An arginine juts from a helix of the target, a PIN domain-containing protein from the Patescibacteria group. Beside it lies a patch of valines and leucines, and beyond that a cluster of aspartates.

The target sequence: MRIFVDSDVVVSSFLSQLGAAHFLLSITSIQIFISSLSKKGLETVIKRLGIGSDMLTTLIKNNLEVAILSESLSEIKESFKQYVLDENDAHILAGAKAAKANFLITYNVKDFKIEKIKQDLGILALTPGNFLQYLRSIE

The starting binder, a nanobody: QLQLVESGGGLVQAGGSMRLSCAASGSIINFISGWHRQAPGKQRELVAAIYDGNTRYDDSVKGRFTISRDNTKNTVYLQMNSLKVEDTAVYYCARGVLGYAPSKEYWGQGTQVTVSS

Modelled complex:
Amino acid sequence: MRIFVDSDVVVSSFLSQLGAAHFLLSITSIQIFISSLSKKGLETVIKRLGIGSDMLTTLIKNNLEVAILSESLSEIKESFKQYVLDENDAHILAGAKAAKANFLITYNVKDFKIEKIKQDLGILALTPGNFLQYLRSIE
Amino acid sequence: QLQLVESGGGLVQAGGSMRLSCAASGSIINFISGWHRQAPGKQRELVAAIYDGNTRYDDSVKGRFTISRDNTKNTVYLQMNSLKVEDTAVYYCARGVLGYAPSKEYWGQGTQVTVSS
């Protein structure tokens, strides 16, 4: 099972040790991805917000895989803007596709055109909580 | 463009309380929000951050400061209690958009907080 996580899930996992995001990112039986663009964005936001850079490095080393995006940002926006309300989120779908993810995990599911993503890409967008409920349902 | 307006700063005696407000001109759904401060001769440092009800504090303010959010007013607050002279600084409201490429951060103009002995 391959999941791609939005940056809000990663940041939430740093802010709450007892939340769904923290628990989700600790699961070792699933492959959890971010993209190279998400990694770069996280490094910037975490540094500016005073979250230790070692927290991200350790999380990536131990729990995440990084899907490399080699396309330019403008190419990504052109190819994936149809799946999002704001083209600045388009790279999230590019990352999920590059990771061959079955699921996109985000707190902001309304920012994504969920039905079009499912139809065209075969990816299901869920919140961390809803994804954990799904995992419990198939046990 | 998101605009941030800080208010509530001023002069207060040590041991006193003060509340800072940061109003946003638009929706804050995808934002991590925070307060930073810069004392004279020091680098700007994070004081507190909030995202989706989860909070983080610098160790120097834990138990004295509380960050909170009012989604109906698109406003983030910093309640500062038991103020010390070393809390004297310019306080900046900041918002970072999570999951954008390129990354975007928005900053207020800053409000002066002066704690007198």

All structures and binding changes here are a computational model's predictions, not laboratory observations. Each round mutates the best design so far, called the template. Numbering runs sequentially along each chain rather than following an antibody scheme.

Does G99T, in CDR3, gain or lose affinity? It loses a great deal of predicted affinity, and the template stays. The backbone of Gly99 hydrogen-bonds to the target's His91. With threonine, the binder cannot be placed reliably, so crowding in this version of the loop is only a guess.

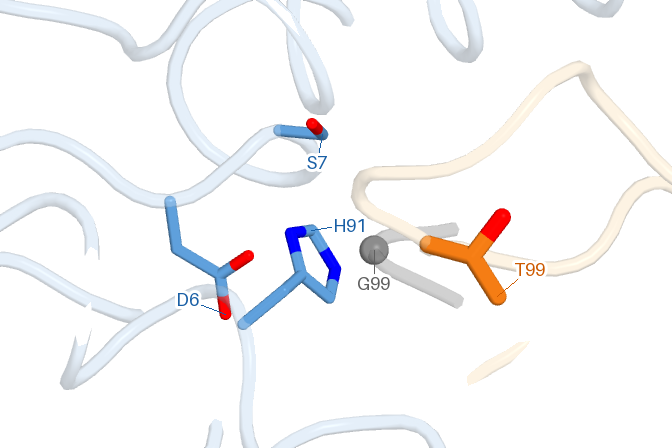
G99T overlaid on the template's pose near target Asp6, Ser7 and His91, with the old residue gray, the new orange and the target blue. Here and below, any dashes link polar atoms that lie close in one sampled model; only those that persist from model to model count as bonds in the text.

How does predicted affinity change with I29S+Y100G+A101P? It falls sharply. Ile29 in CDR1 has no lasting contact, but in CDR3, Tyr100 hydrogen-bonds to target Asp86 and Ala101 pairs backbones with target Asn88. Glycine removes the ring and proline lacks an amide hydrogen, so either could undo that grip, though no dependable structure emerges to check.

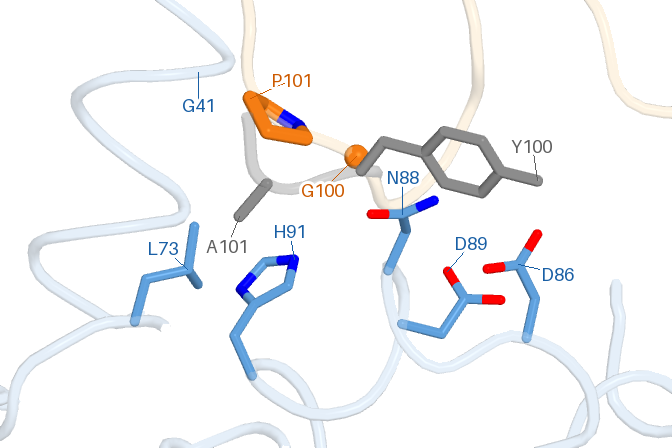
Y100G and A101P overlaid on the template's pose, near target Asp86, Asn88 and His91.

Is G99T+Y100G+A101P a better binder, a worse one, or equivalent? Far worse, by prediction, and again its placement is uncertain. These three consecutive residues all hydrogen-bond to the target in the template, and the blame cannot be divided among them.

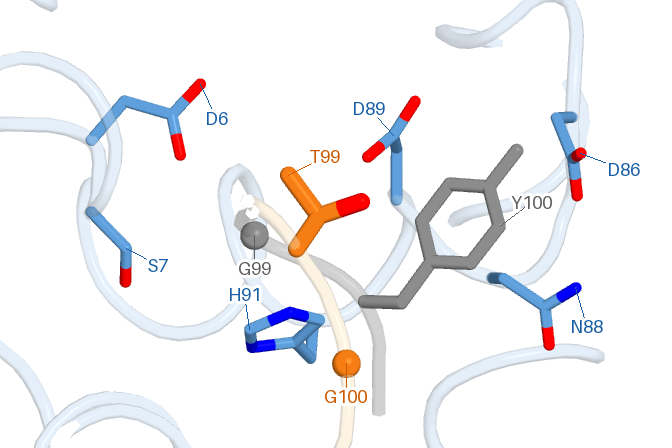
G99T and Y100G overlaid on the template's pose, near target Asp6, Asp86 and His91.

Would G96F+L98V be a step backward? No, it is a large predicted step forward and becomes the template. In CDR3, Gly96 has no steady partner, whereas Phe96 lies against target Arg48. Leu98 meets target Asp8, Val11 and Val45, while the shorter Val98 sits against Ser7, Asp8 and Val11. The ring plausibly fills empty space, but the mutations share the credit.

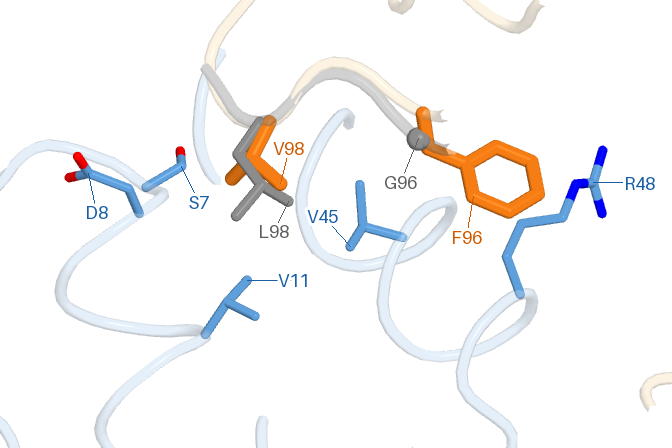
G96F+L98V with target Ser7, Asp8, Val11, Val45 and Arg48.

If this template carried G99T, would binding get stronger? Yes, it is predicted to strengthen, and the mutation is kept. Thr99 retains the backbone bond to target His91 and adds contact with Asp6 and Asp8. The same mutation hurts the starting design, so the changes at 96 and 98 may seat the loop in a way that makes room for it.

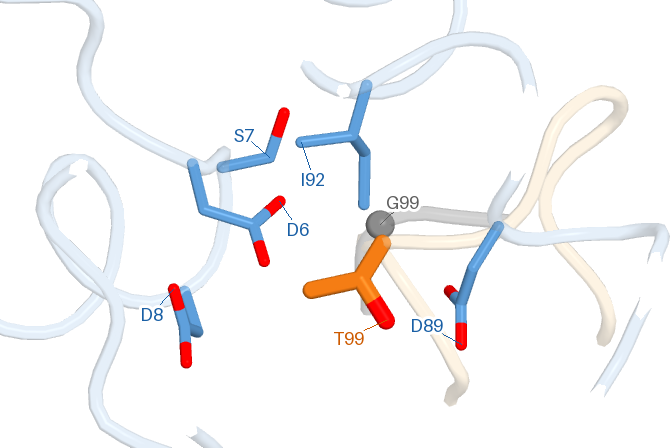
G99T with target Asp6, Asp8 and Asp89.

Does F96E+V98I gain or lose affinity? It is predicted to lose heavily. Phe96 by now covers target Val45, Arg48 and Leu49, and glutamate trades that for a salt bridge to Arg48. Ile98 gives up valine's contacts with target Ser7, Val11 and Leu42. A charge pair seems poor payment for so much lost packing.

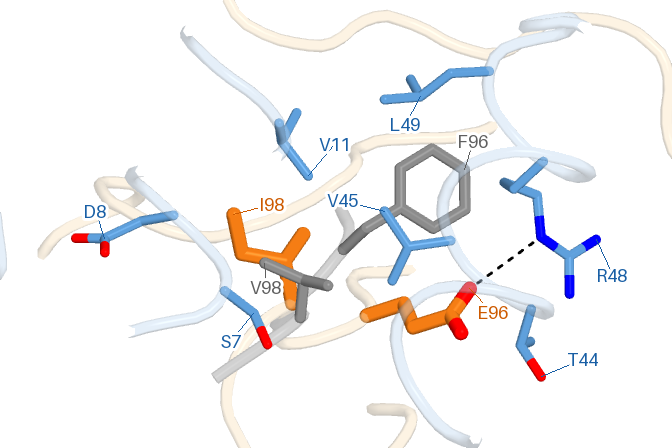
F96E+V98I with target Val11, Val45, Arg48 and Leu49.

What happens to predicted affinity with I29S? It holds about steady, and the template is unchanged. Ile29 has no stable contact and serine only grazes target Asn108 and Lys110, as suits a position on the rim.

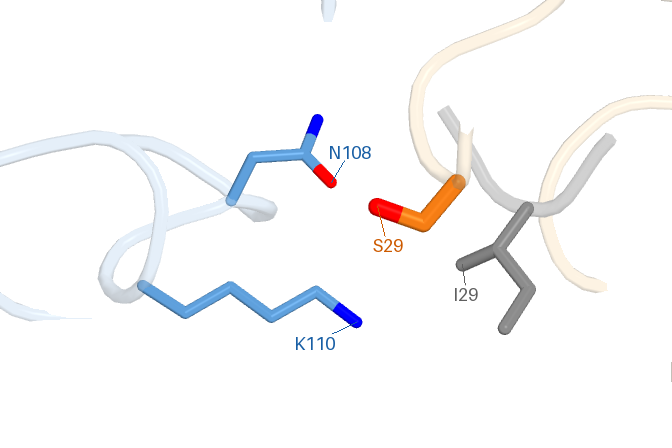
I29S with target Asn108 and Lys110.

Is Y51W better, worse, or equivalent? It is a much worse predicted binder. Tyr51, in CDR2, leans on target Asp8 and hydrogen-bonds to it. Tryptophan touches more of the target, adding Ser12 and Tyr107, but loses that bond. Phe96 and Val98 also slip off target Leu49 and Leu42, suggesting that the larger ring disturbs the fit further away.

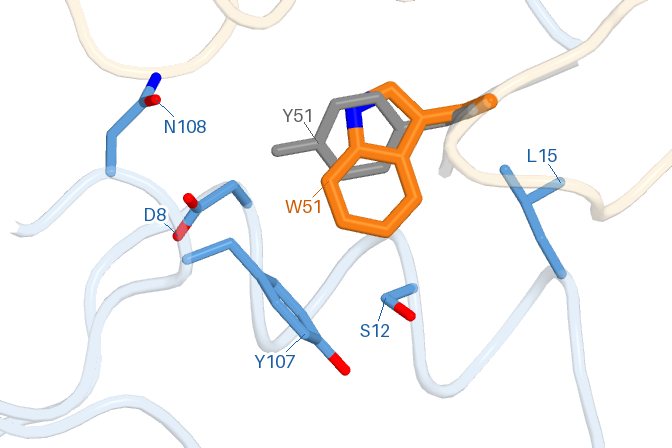
Y51W with target Asp8, Ser12 and Tyr107.

Would I29S+D52T+R56Y set the binder back? No, predicted binding improves, and all three mutations carry forward. In CDR2, Thr52 rests on target Tyr107, which Asp52 only brushes. Tyr56 loses arginine's hydrogen bonds to the target backbone but stays against Leu15 and Ile51, nonpolar partners that suit a ring. Since I29S alone is neutral, the CDR2 pair probably supplies the gain.

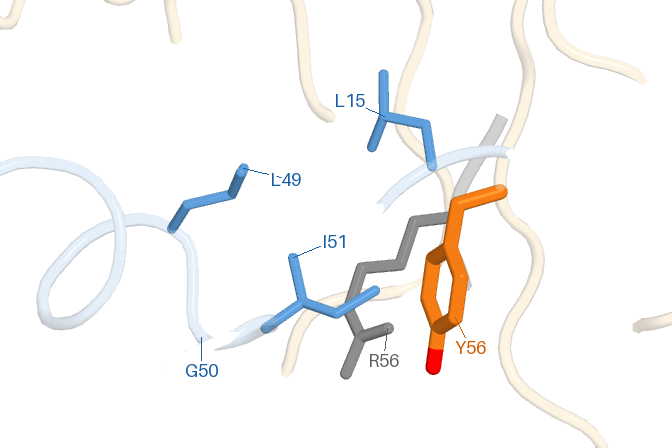
R56Y with target Leu15, Leu49, Gly50 and Ile51.

If the binder carried Y51N+F96N, would it hold on more tightly? No, modelled binding weakens greatly. In this template, Tyr51 hydrogen-bonds to target Asp8 and Asn108 and lies against Tyr107, while asparagine meets only Leu15. Asn96 merely skims the target's Val45, Arg48 and Leu49. Small amides seem unable to cover the same ground as the rings, though their separate costs are unknown.

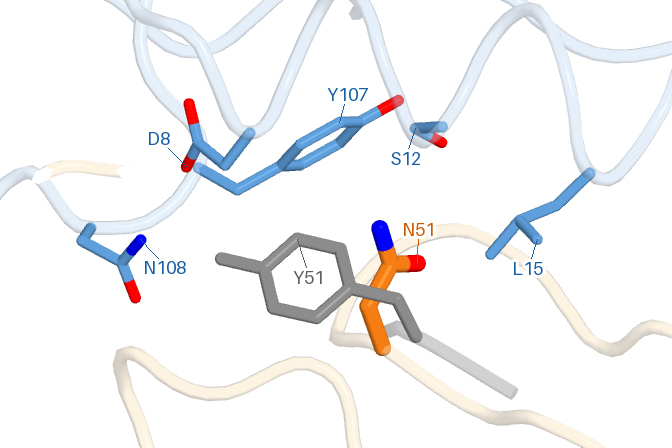
Y51N with target Asp8, Leu15, Tyr107 and Asn108.

Does the I50L+T99K variant gain or lose affinity? It loses predicted affinity. Position 50 in CDR2 only brushes target Leu15 with either side chain. Lys99 keeps the backbone bond to target His91 and forms salt bridges with Asp6, Asp89 and Asp111, which looks attractive. But the binder's Tyr51 leaves target Tyr107, and its Asn54 and Tyr56 leave Leu15. That loosening of CDR2, whichever mutation causes it, may outweigh the new charge pairs.

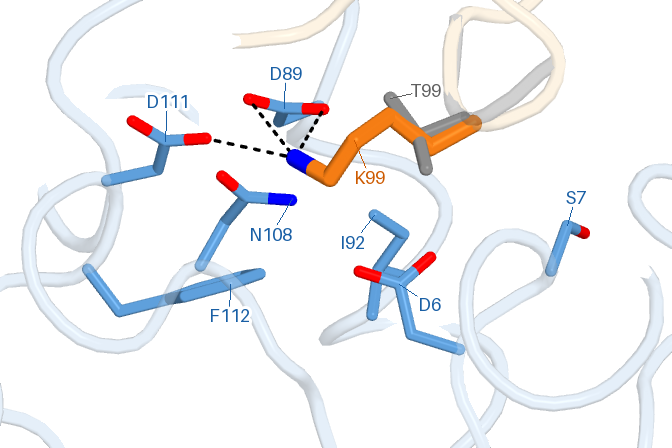
T99K with target Asp6, Asp89 and Asp111.

How does predicted affinity respond to S29N? It stays about level, so the template keeps serine. Ser29 has only a glancing contact with target Lys110, and asparagine finds no regular partner, leaving little to gain or lose.

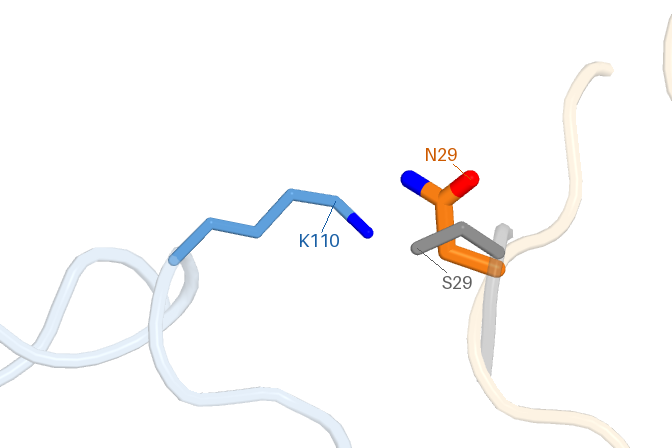
S29N with target Lys110.

Does Y51F+F96V+A101P make a better, worse, or equivalent binder? A far worse one, the model predicts. Phe51 still touches target Asp8 but lacks the hydroxyl for bonding to Asp8 and Asn108. Val96 scarcely reaches target Val45, and Pro101 loses both the backbone pairing with Asn88 and the contact with His91. Three footholds go together, and any of them could matter.

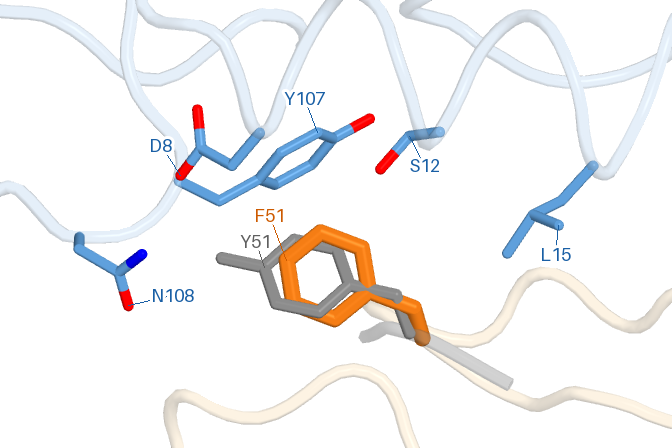
Y51F with target Asp8, Tyr107 and Asn108.

Would N54V+Y100R be a step backward? No, in predicted binding it is more like standing still, and the template stays. Val54 in CDR2 meets target Leu15 and Ser16 just as asparagine does. Arg100 exchanges tyrosine's hydrogen bond to target Asp86 for salt bridges to Asp86 and Asp89. This acidic patch appears to accept either long side chain, unless the two mutations offset each other.

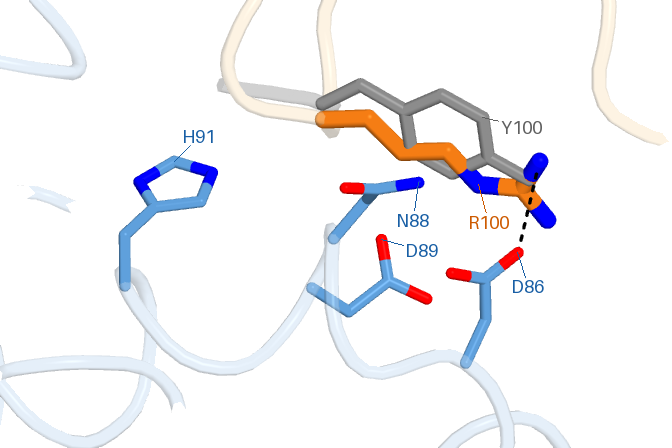
Y100R with target Asp86, Asn88 and Asp89.

With A101D, would binding get stronger? No, it is predicted to weaken badly. Ala101 tucks against target His91 and pairs backbones with Asn88, and aspartate keeps neither contact. The binder's Asn30, His36 and Asn54 lose interactions too. A larger, negative side chain probably fits poorly in a snug spot near the target's own aspartates.

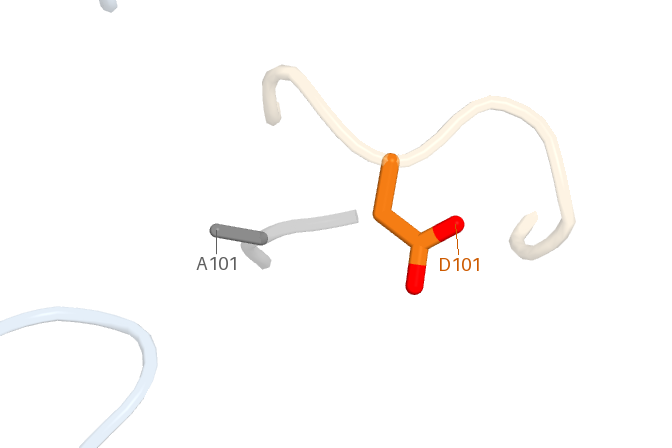
A101D, with the template overlaid on the variant's pose and no target residue near enough to draw.

Is affinity gained or lost with S103M+E105L? Much of the predicted affinity is lost. In CDR3, Met103 settles against target Thr44 and Val45, which serine hardly reaches. Leu105 still touches target Arg48 but cannot form glutamate's salt bridge, and Phe96 comes away from target Val45. The missing charge, crowding by methionine, or both could be responsible.

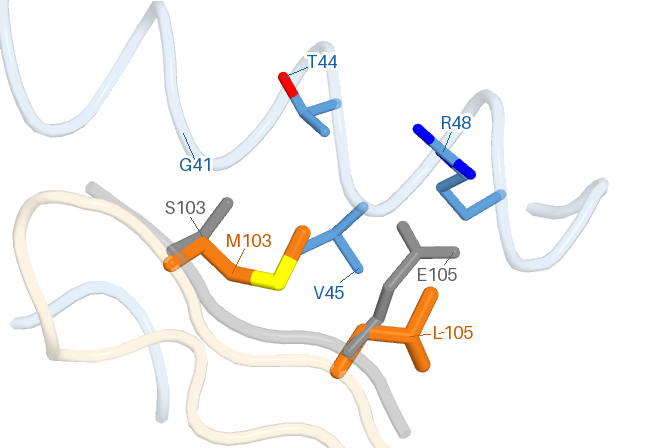
S103M+E105L with target Thr44, Val45 and Arg48.

What does T99P do to predicted affinity? It lowers it. Proline preserves threonine's contacts with target Asp6 and Asp8 and the backbone bond to His91, so local contacts do not explain the drop. Elsewhere, Val98 loses target Leu42 and Asn30 loses its bond to target Asn108, perhaps because a stiffer loop sits differently.

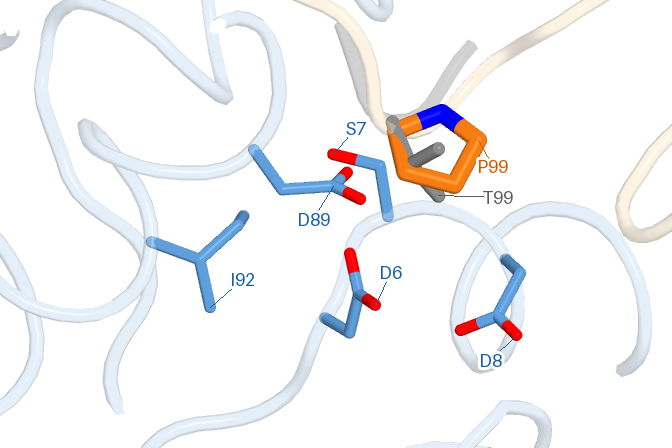
T99P with target Asp6, Ser7 and Asp8.

Is F96K+V98Y+T99K better, worse, or equivalent? It is predicted to be far worse. Lys96 replaces the ring's packing with a positive charge beside target Arg48, where repulsion is likely. The bulky Tyr98 lacks valine's contacts with target Asp8 and Leu42, and the whole binder shifts. Lys99 again forms salt bridges with target Asp6, Asp89 and Asp111, without rescuing the design.

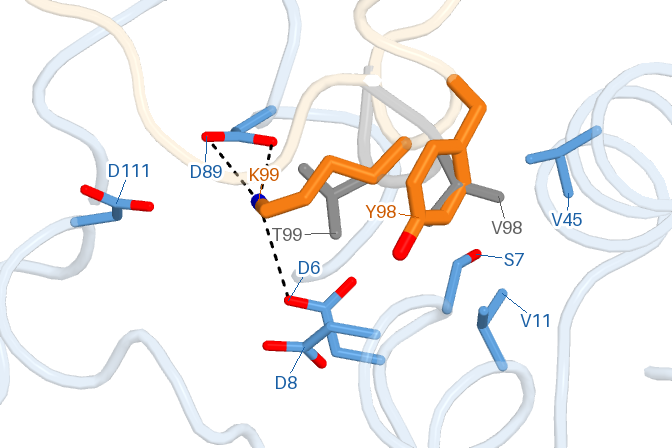
V98Y and T99K with target Asp6, Val11, Val45, Asp89 and Asp111.

The best design overall is therefore the template carrying I29S+D52T+R56Y+G96F+L98V+G99T. It is predicted to bind far better than the start, and its interface is modelled with confidence.

Its sequence: QLQLVESGGGLVQAGGSMRLSCAASGSISNFISGWHRQAPGKQRELVAAIYTGNTYYDDSVKGRFTISRDNTKNTVYLQMNSLKVEDTAVYYCARFVVTYAPSKEYWGQGTQVTVSS

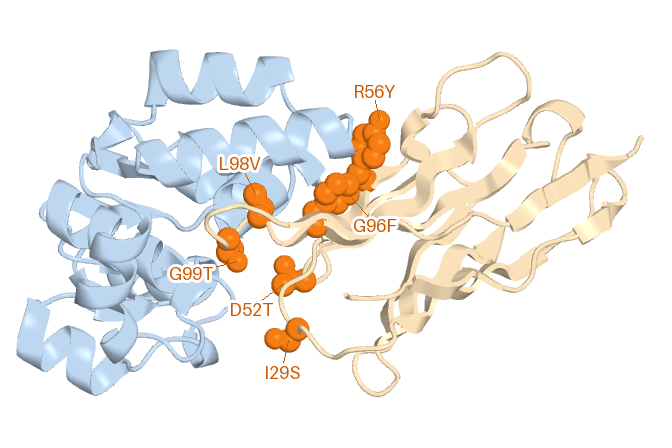
The final complex, with the target pale blue, the binder pale orange and the side chains that differ from the start as orange spheres.

What does this target want from a binder? The predictions favor a closely fitted CDR3, with an aromatic ring at 96 over target Val45, Arg48 and Leu49, and a compact valine at 98 beside target Val11 and Leu42. Once those are in place, threonine suits 99. Position 100 appears to take tyrosine or arginine against target Asp86, while 101 does best as a small alanine that can pair backbones with target Asn88. Glutamate at 105, facing target Arg48, looks worth keeping.

In CDR2, the predictions favor tyrosine at 51, hydrogen-bonded to target Asp8 and Asn108, along with Thr52 and Tyr56 as a pair. Position 29 is tolerant, and 54 may be too. The variants that fare poorly carry small or charged residues at 96, tryptophan at 51, proline at 99, or proline or aspartate at 101. New salt bridges deserve caution, since none here improves predicted binding when it arrives with a loss of packing.